Nanobody variants against a Nocardioidaceae histidine phosphatase family protein

Target, a histidine phosphatase family protein from Nocardioidaceae: MTLFLVRHGRPLVDPTRPAAEWELDPTAYDDVWALRVSGRLPELAAWFCSPEPKATQTAQLLTDAGVGILDELREQERDTGWHADFEDCVRRAFADPDTAAAPGWEPIAATRDRLLPAVRRVLDVHGDQDVVLVGHGTAWTLLVAELTGRPPDLARWAEMAMPDVLVVP

Starting nanobody, numbered sequentially along its chain: ELQLVESGGGLVQAGGSLTVSCAASGFLLSDYMTGWSRQAPGKERELVAAIFNRIYTWYADTVKGRFTISRDNAKNTLYLQMNSLKPEDTAMYYCAKFSLLDDHLVAYWGQGTQVTVSG

The two are predicted to dock like this:
Amino acid sequence: MTLFLVRHGRPLVDPTRPAAEWELDPTAYDDVWALRVSGRLPELAAWFCSPEPKATQTAQLLTDAGVGILDELREQERDTGWHADFEDCVRRAFADPDTAAAPGWEPIAATRDRLLPAVRRVLDVHGDQDVVLVGHGTAWTLLVAELTGRPPDLARWAEMAMPDVLVVP
Amino acid sequence: ELQLVESGGGLVQAGGSLTVSCAASGFLLSDYMTGWSRQAPGKERELVAAIFNRIYTWYADTVKGRFTISRDNAKNTLYLQMNSLKPEDTAMYYCAKFSLLDDHLVAYWGQGTQVTVSG
């Protein structure tokens, strides 16, 4: 059993709405399809995704299988505000997991406390299959760190493509 | 070298019009979400107008109907046409290139051009 963590494709940006509501950009469909046909994802797997539209729409393009929607897979909750120091905010969130890194942000510990148990439950139920989860950059950076016991890879976080795949053996 | 250079600011009477422009180098404006922000003294910077997803325009409610954003791809230049100007439009106006980092917009700013509306 191998865990595949897919970051959603490039979203259709609307700066007046929360990022959680953004949809997959139709101009990104070809990039998502390229991932589907790349051979980087398993032919047979259990599929789950974040409830956020950009993630559900990415999952629907990646597979003909049924995709379970798990609310716990949503991104770290953040305000809709614009932050000049956003990258530093994310770095501080990981450095001090119990403290909100910016007004309106949840602490990374809160993200962990919902994300990790839900993923462990999926892995327990589907222990004899490959599992594909479609979601978000910060959530996946956190999840990989927790599952591997390694520090969060913030260099990878900053370079993560849309779509992208992280593999947890 | 990535650069954004704003110009066209100045003093204008209330009710008047002004166009500011932003010449970009080191990247193509058409490849990014771009826009205009403004900052009045003692206030937070606010997004005023943007072109996103390459074709859709957005305007803050305070300027909608009075301001028009446009882009000349051949000149790699972004414009903000400002009509029916009010004293509260007085601010430093900044051109911006936006990128996505973790589904958040991060901005590279120009140096700004001052617009002052009198009366």
């Amino acid at each position: 059993m191998t865990l595949f963590l897919v970051r959603h494709g490039r979203p259709l940006v609307d700066p007046t709405r929360p990022a959680a509501e953004w949809e997959l950009d139709p101009t990104a469909y070809d990039d998502v399809w390229a991932l589907r046909v790349s051979g980087r994802l398993p032919e047979l797997a259990a599929w789950f995704c974040s409830p956020e539209p950009k993630a559900t729409q990415t999952a629907q393009l990646l597979t003909d299988a049924g995709v379970g929607i798990l609310d716990e897979l949503r991104e770290q909750e953040r305000d809709t505000g614009w932050h000049a120091d956003f990258e530093d905010c994310v770095r501080r969130a990981f450095a001090d997991p119990d403290t909100a890194a910016a007004p309106g942000w949840e602490p990374i510990a809160a993200t962990r406390d919902r994300l990790l148990p839900a993923v462990r439950r999926v892995l327990d139920v589907h222990g004899d299959q490959d599992v594909v989860l479609v979601g978000h950059g910060t959530a996946w950076t956190l999840l990989v760190a927790e599952l591997t016991g390694r520090p969060p890879d913030l260099a990878r976080w900053a370079e993560m493509a849309m779509p992208d795949v992280l593999v947890v053996p | 070298e990535l650069q954004l250079v704003e110009s066209g600011g100045g003093l204008v009477q209330a009710g008047g019009s002004l166009t500011v422009s932003c010449a970009a180098s080191g990247f193509l404006l058409s490849d990014y979400m771009t826009g205009w922000s403004r900052q009045a003294p003692g206030k937070e910077r606010e997004l005023v107008a943007a072109i996103f997803n390459r074709i859709y325009t957005w305007y803050a409610d305070t300027v909608k109907g009075r301001f028009t954003i446009s882009r000349d791809n051949a000149k790699n230049t972004l414009y903000l046409q400002m009509n029916s100007l009010k004293p509260e439009d007085t601010a430093m106006y900044y051109c911006a290139k936006f990128s996505l980092l973790d589904d958040h917009l991060v901005a590279y700013w120009g140096q700004g051009t001052q617009v002052t509306v009198s009366g």

All structures and binding effects described here were computed, and none was measured.

1. When T57D was made in the starting binder, predicted binding to the target went up. Position 57 lies in CDR2, and neither threonine nor aspartate kept a steady contact with the target. Elsewhere, binder Phe98 and Ala107 came off target Trp82, and binder Val106 left target Phe86. These contacts did not explain the gain. The variant became the parent sequence.

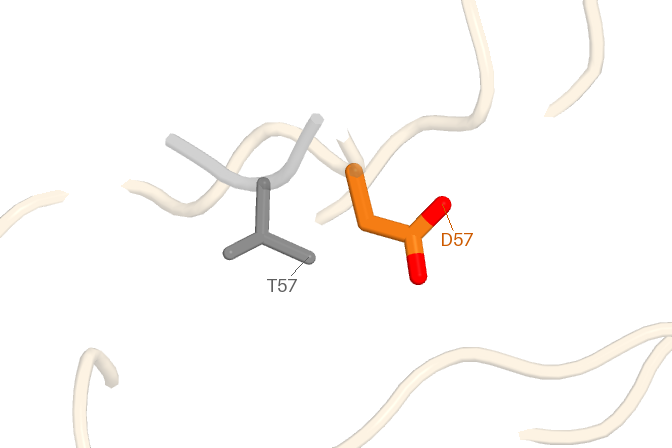
Close-up of T57D, with the old side chain gray and the new one orange; target residues, blue in close-ups, are too distant to be drawn here. Only one of the repeated predictions is pictured each time, with dashes for its possible hydrogen bonds; some don't hold up in repeat predictions, and the text doesn't count them.

2. For N53H/W58I/L100E, the prediction was that binding fell sharply. In the parent sequence, CDR2 residues Asn53 and Trp58 rested against target Leu12 and Pro15, respectively, while CDR3 Leu100 lay against target Pro11, Val13 and Met162. The variant could not be placed reliably on the target. Putting a carboxylate into the nonpolar surroundings of position 100 was a plausible cost, but the three edits were not separated. None was kept.

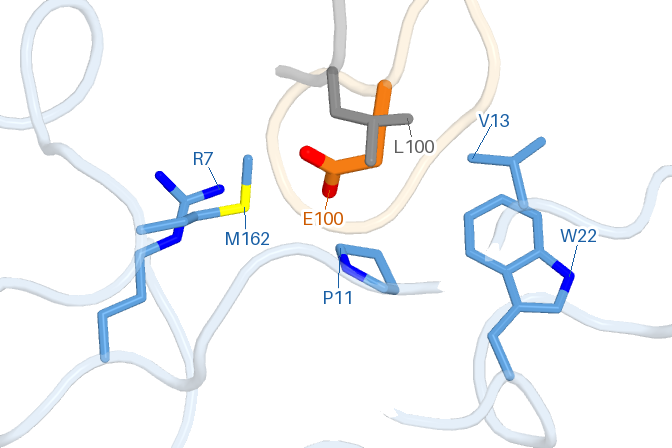
Close-up of L100E with target Arg7, Pro11, Val13, Trp22 and Met162.

3. With N53S, the modelled complex seemed more tightly bound. Binder Asn53 had leaned on target Leu12, whereas the serine formed hydrogen bonds to target Asp25 and Thr27. Binder Arg54, Asp103 and Ala107 also picked up contacts with target Thr27, Ala19 and Trp82, respectively. A short hydroxyl side chain probably let CDR2 settle against this polar patch. N53S joined T57D in the parent sequence.

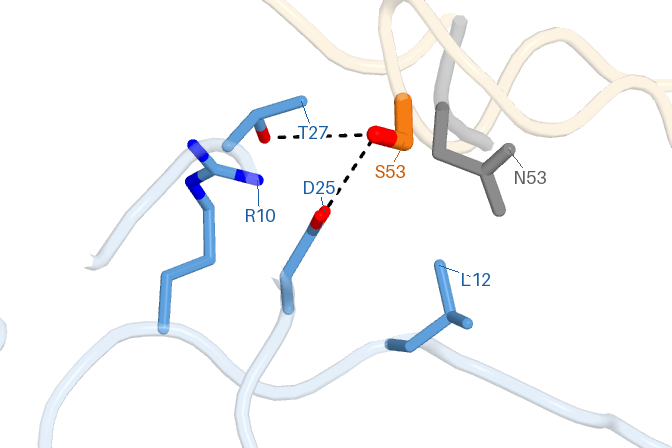
Close-up of N53S with target Arg10, Leu12, Asp25 and Thr27.

4. S53L/I55R/L105V, applied to the parent sequence, yielded a much looser predicted binder. Leucine could not replace the hydrogen bonds of binder Ser53, and arginine gave up the contact that binder Ile55 had made with target Pro26 and Thr27. In CDR3, Leu105 had sat against target Val13 and Trp82, but valine only grazed these and Trp22. Binder Phe52, Tyr56 and Trp58 also lost contacts, suggesting that CDR2 had broadly disengaged, despite gains outside that loop. No single edit could be blamed, and the set was dropped.

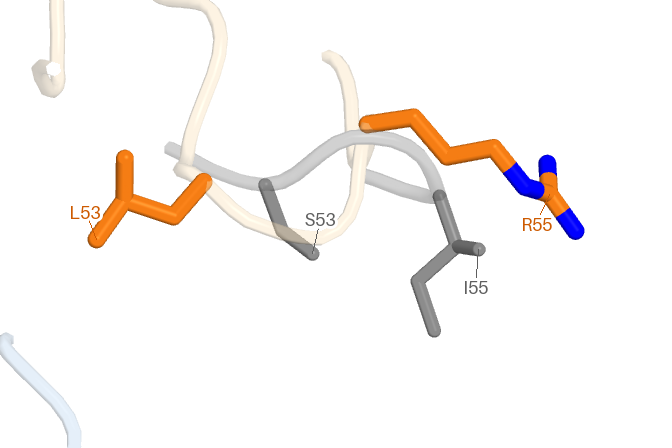
Close-up of I55R and S53L, with the old binder laid onto the new pose and no target residue near enough to draw.

5. With R54E, the binder's predicted hold on the target loosened. Arg54 in CDR2 had rested on target Thr27. Glutamate hardly reached that residue, and binder Ser53 lost its hydrogen bond to it. An added negative charge may have been unwelcome on a stretch of the loop that approached target Asp25. The parent sequence kept Arg54.

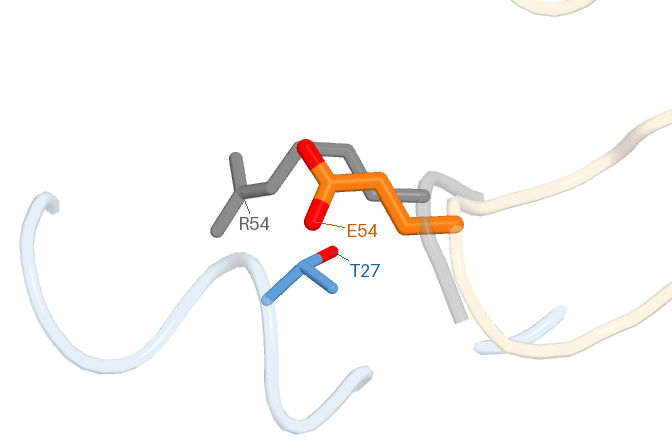
Close-up of R54E with target Thr27.

6. The F98N variant, built from the parent sequence, was predicted to be a far weaker binder. Phe98, near the start of CDR3, had only brushed target Trp82, yet the asparagine variant had no dependable binding pose. So light a contact did not explain so large a loss. The aromatic ring may have supported the shape of CDR3 in a way that a small polar amide could not. The edit was discarded.

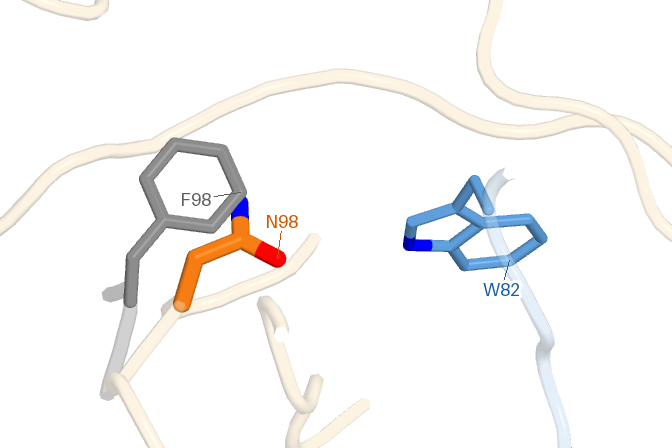
Close-up of F98N with target Trp82.

7. When L101H/D103S/V106A was introduced, predicted binding went down steeply. All three positions lie in CDR3. Binder Leu101 had nestled against target Phe86, Glu87, Trp157 and Ala158. Binder Asp103 had touched target Ala19 and Trp22 and formed a salt bridge with target Lys54, while binder Val106 had no lasting contact. The variant gave no trustworthy pose. Either a more polar residue on the aromatic patch or the missing charge could have contributed, and the parent sequence stayed as it was.

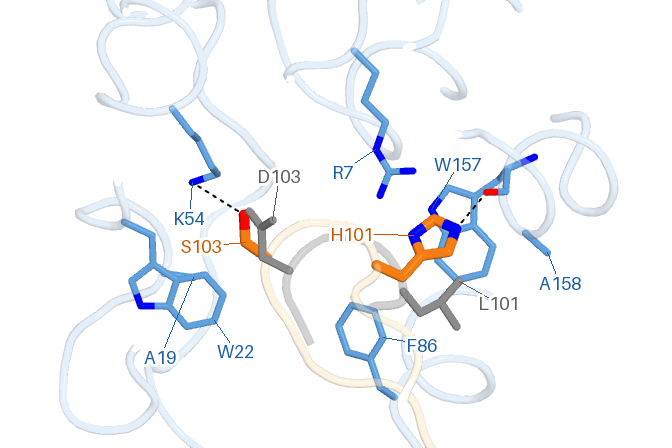
Close-up of D103S and L101H with target Arg7, Ala19, Trp22, Lys54, Phe86, Trp157 and Ala158.

8. For Y56N, the computed result was that binding was far down. Tyr56 in CDR2 had lain against target Leu12, and the shorter, more polar asparagine found no steady partner. Binder Ser53 also lost its hydrogen bonds, and binder Ile55 left target Pro26. New contacts from binder Met33, Phe98 and His104 did not compensate. The tyrosine ring probably helped seat the surrounding loop, and it was retained.

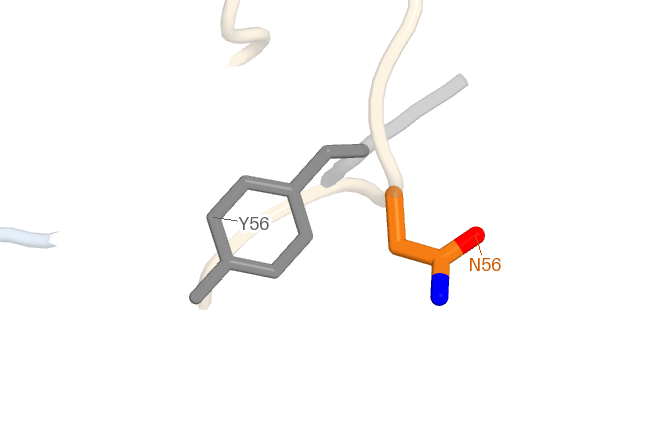
Close-up of Y56N, with the old binder laid onto the new pose and no target residue within drawing range.

9. With R54L, the modelled complex seemed about as tightly bound as before. Like glutamate in trial 5, leucine only skimmed target Thr27, and the hydrogen bond from binder Ser53 to that residue disappeared. Because the same contact changes carried no clear cost here, the glutamate penalty more likely came from its negative charge than from the loss of arginine. R54L was not carried forward.

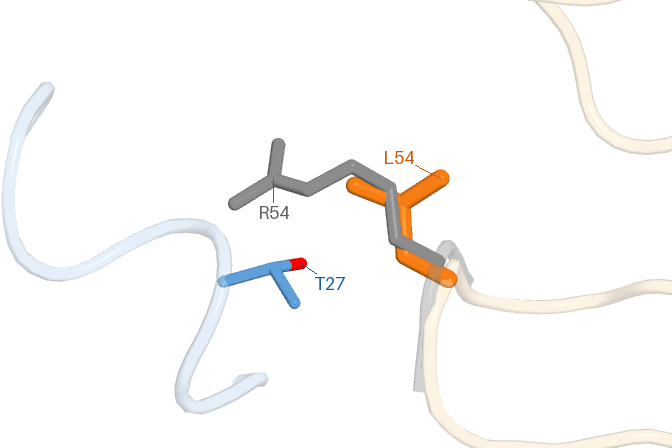
Close-up of R54L with target Thr27.

10. D102G yielded a binder expected to hold the target far more loosely. Asp102 in CDR3 had formed a salt bridge with target Arg78, hydrogen-bonded to target Trp157 and to the side chain and backbone of target Thr138, and lain against target Phe86. Glycine kept only the backbone hydrogen bond to target Arg7. Binder Asp103 took over the salt bridge with target Arg78 without rescuing the design. This suggested that the site needed a precisely placed carboxylate, even with target Glu75 nearby, although glycine may also have made the loop too flexible. Asp102 stayed.

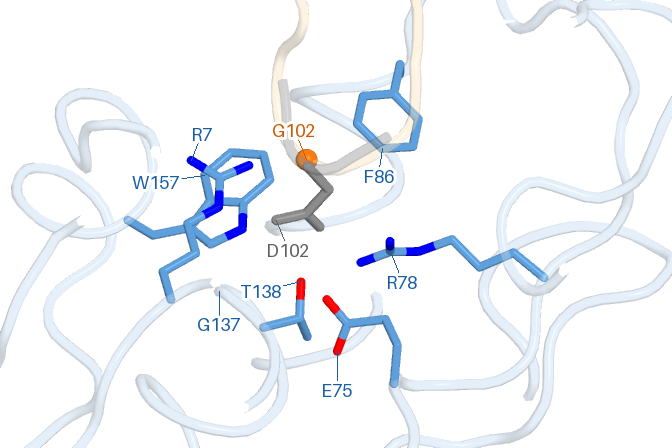
Close-up of D102G with target Arg7, Glu75, Arg78, Phe86, Gly137, Thr138 and Trp157.

11. With D103S alone, the predicted hold on the target loosened greatly. Binder Asp103 had paired with target Lys54 and touched target Ala19 and Trp22, and with serine there, no reliable complex emerged. The carboxylate's attraction to nearby basic residues apparently outweighed any repulsion from target Glu52. This edit was enough to produce a loss like that in trial 7, though it did not show that the other edits there were harmless. It was not kept.

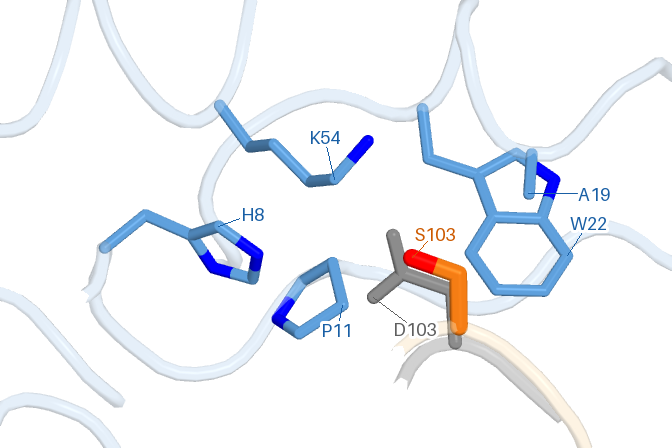
Close-up of D103S with target His8, Pro11, Ala19, Trp22 and Lys54.

12. The L105I variant was predicted to be neither clearly stronger nor clearly weaker than the parent sequence. Isoleucine met target Val13 and Trp82 as leucine had, while binder Asp103 lost its contact with target Ala19. This nonpolar spot seemed to accept an aliphatic side chain with either branching pattern. The parent sequence was unchanged.

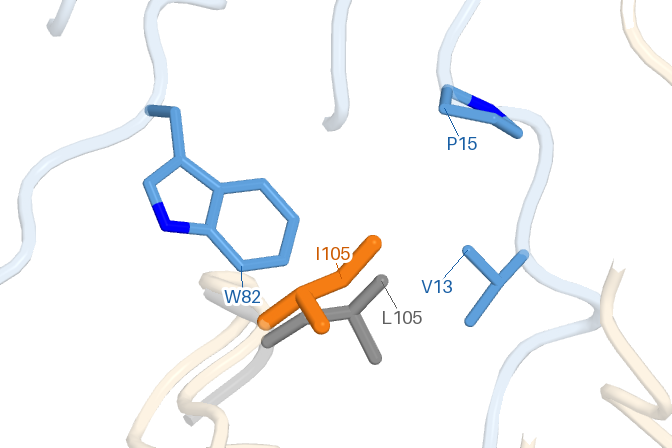
Close-up of L105I with target Val13, Pro15 and Trp82.

13. When F52R was made, predicted binding dropped a long way. Phe52 in CDR2 had covered target Val13 and Pro15, whereas arginine made only glancing contact with target Leu12. Binder Ser53 lost its hydrogen bonds and binder Ile55 left target Pro26, although binder Leu100 and Asp102 gained contacts. A flexible, charged side chain was probably a poor substitute for a flat ring on this nonpolar surface. The edit was dropped.

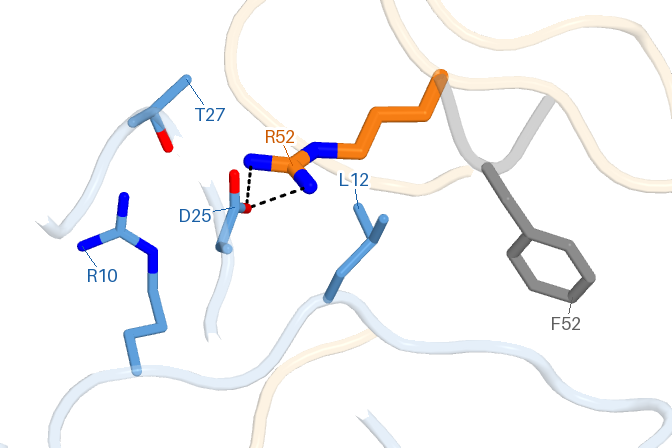
Close-up of F52R, with the old binder laid onto the new pose, showing target Arg10, Leu12, Asp25 and Thr27.

14. For Y32H/T34S/L105V, the prediction was that binding rose. Positions 32 and 34 in CDR1 had no steady target contact before or after, and binder Val105 kept leucine's contacts with target Val13 and Trp82. Binder Met33, between the CDR1 edits, now reached target Val13, and binder Phe98 settled onto target Trp82 as binder Ala107 left it. Binder Asp103 moved off target Trp22 and closer to target Glu75. The edits may have adjusted how the loops sat, but none could be credited individually. Valine's fit here suggested that the loss in trial 4 owed more to the CDR2 edits. All three edits entered the parent sequence.

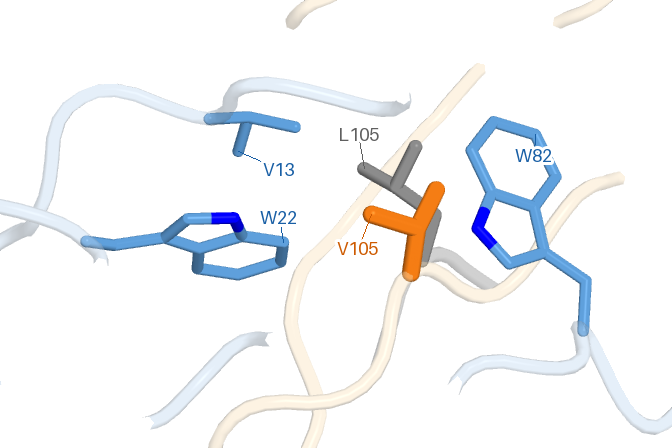
Close-up of L105V with target Val13, Trp22 and Trp82.

15. With L28T/S53N/V105L, the modelled complex seemed much more loosely bound. Position 28 in CDR1 had no steady target contact with either side chain. Binder Asn53 traded serine's hydrogen bond to target Asp25 for contact with target Leu12, and binder Leu105 touched target Val13 but not Trp82, which binder Trp109 now met. Binder Ile55 and Tyr56 came away from target Pro26 and Leu12. A cost from restoring asparagine would agree with trial 3, but the other edits may have shared in the loss. None was adopted.

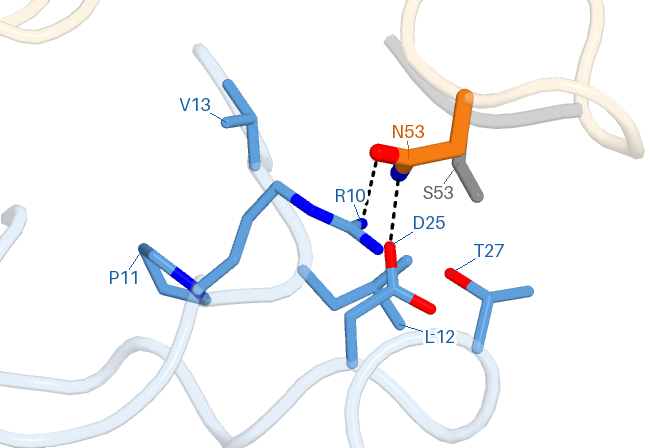
Close-up of S53N with target Arg10, Pro11, Leu12, Val13, Asp25 and Thr27.

16. F52Y, applied to the parent sequence, yielded a far looser binder in the prediction. Tyrosine still lay against target Val13 and Pro15, and binder Val106 gained contact with target Phe86. However, binder Ser53 lost its hydrogen bond to target Asp25, and binder Arg54 moved away from target Thr27 and Arg10. Accommodating the extra hydroxyl may have displaced the neighbouring part of CDR2. The parent sequence kept Phe52.

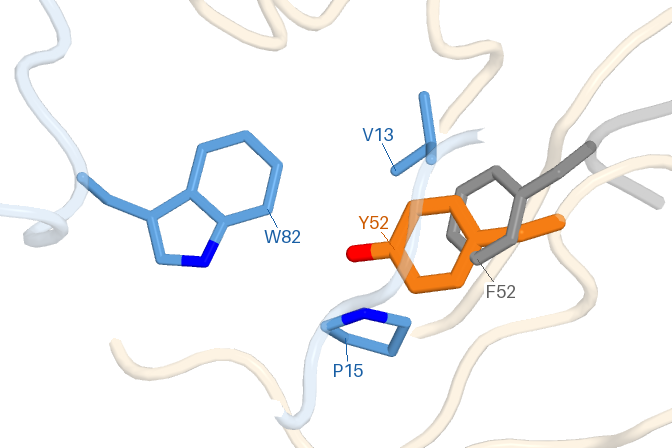
Close-up of F52Y with target Val13, Pro15 and Trp82.

The best design overall came from trial 14 and carried Y32H/T34S/N53S/T57D/L105V relative to the start. It was predicted to bind far better than the starting nanobody, with a confidently modelled interface.

Final sequence: ELQLVESGGGLVQAGGSLTVSCAASGFLLSDHMSGWSRQAPGKERELVAAIFSRIYDWYADTVKGRFTISRDNAKNTLYLQMNSLKPEDTAMYYCAKFSLLDDHVVAYWGQGTQVTVSG

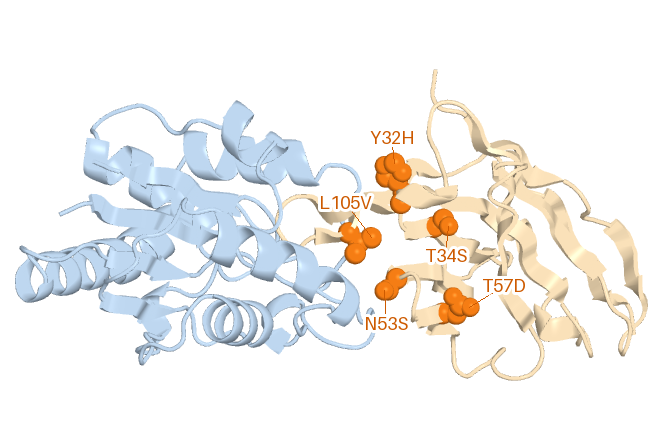
The whole final complex, with the target pale blue, the binder pale orange and side chains that differ from the start shown as orange spheres.

In CDR3, the predictions favored an aspartate pair flanked by nonpolar residues. Binder Asp102 engaged target Arg78, Thr138 and Trp157. Binder Asp103 also mattered, although its salt bridge to target Lys54 was absent from the final model. Binder Leu100 and Leu101 covered largely nonpolar patches around target Val13 and Phe86, respectively, but were changed only alongside other positions. Phenylalanine was strongly preferred to asparagine at binder position 98, while position 105 accommodated leucine, isoleucine or, together with the CDR1 edits, valine.

In CDR2, the predictions favored Phe52 against target Val13 and Pro15, a small hydrogen-bonding Ser53 at target Asp25, and aromatic Tyr56 on target Leu12, with Ile55 resting on target Pro26 and Thr27. Binder Asp57 helped without a steady contact, and position 54 accepted arginine or leucine. The changes to avoid in the binder were removing either carboxylate at 102 or 103, putting arginine or even tyrosine at 52, replacing the rings at 56 or 98 with a small polar side chain, and adding negative charge at 54.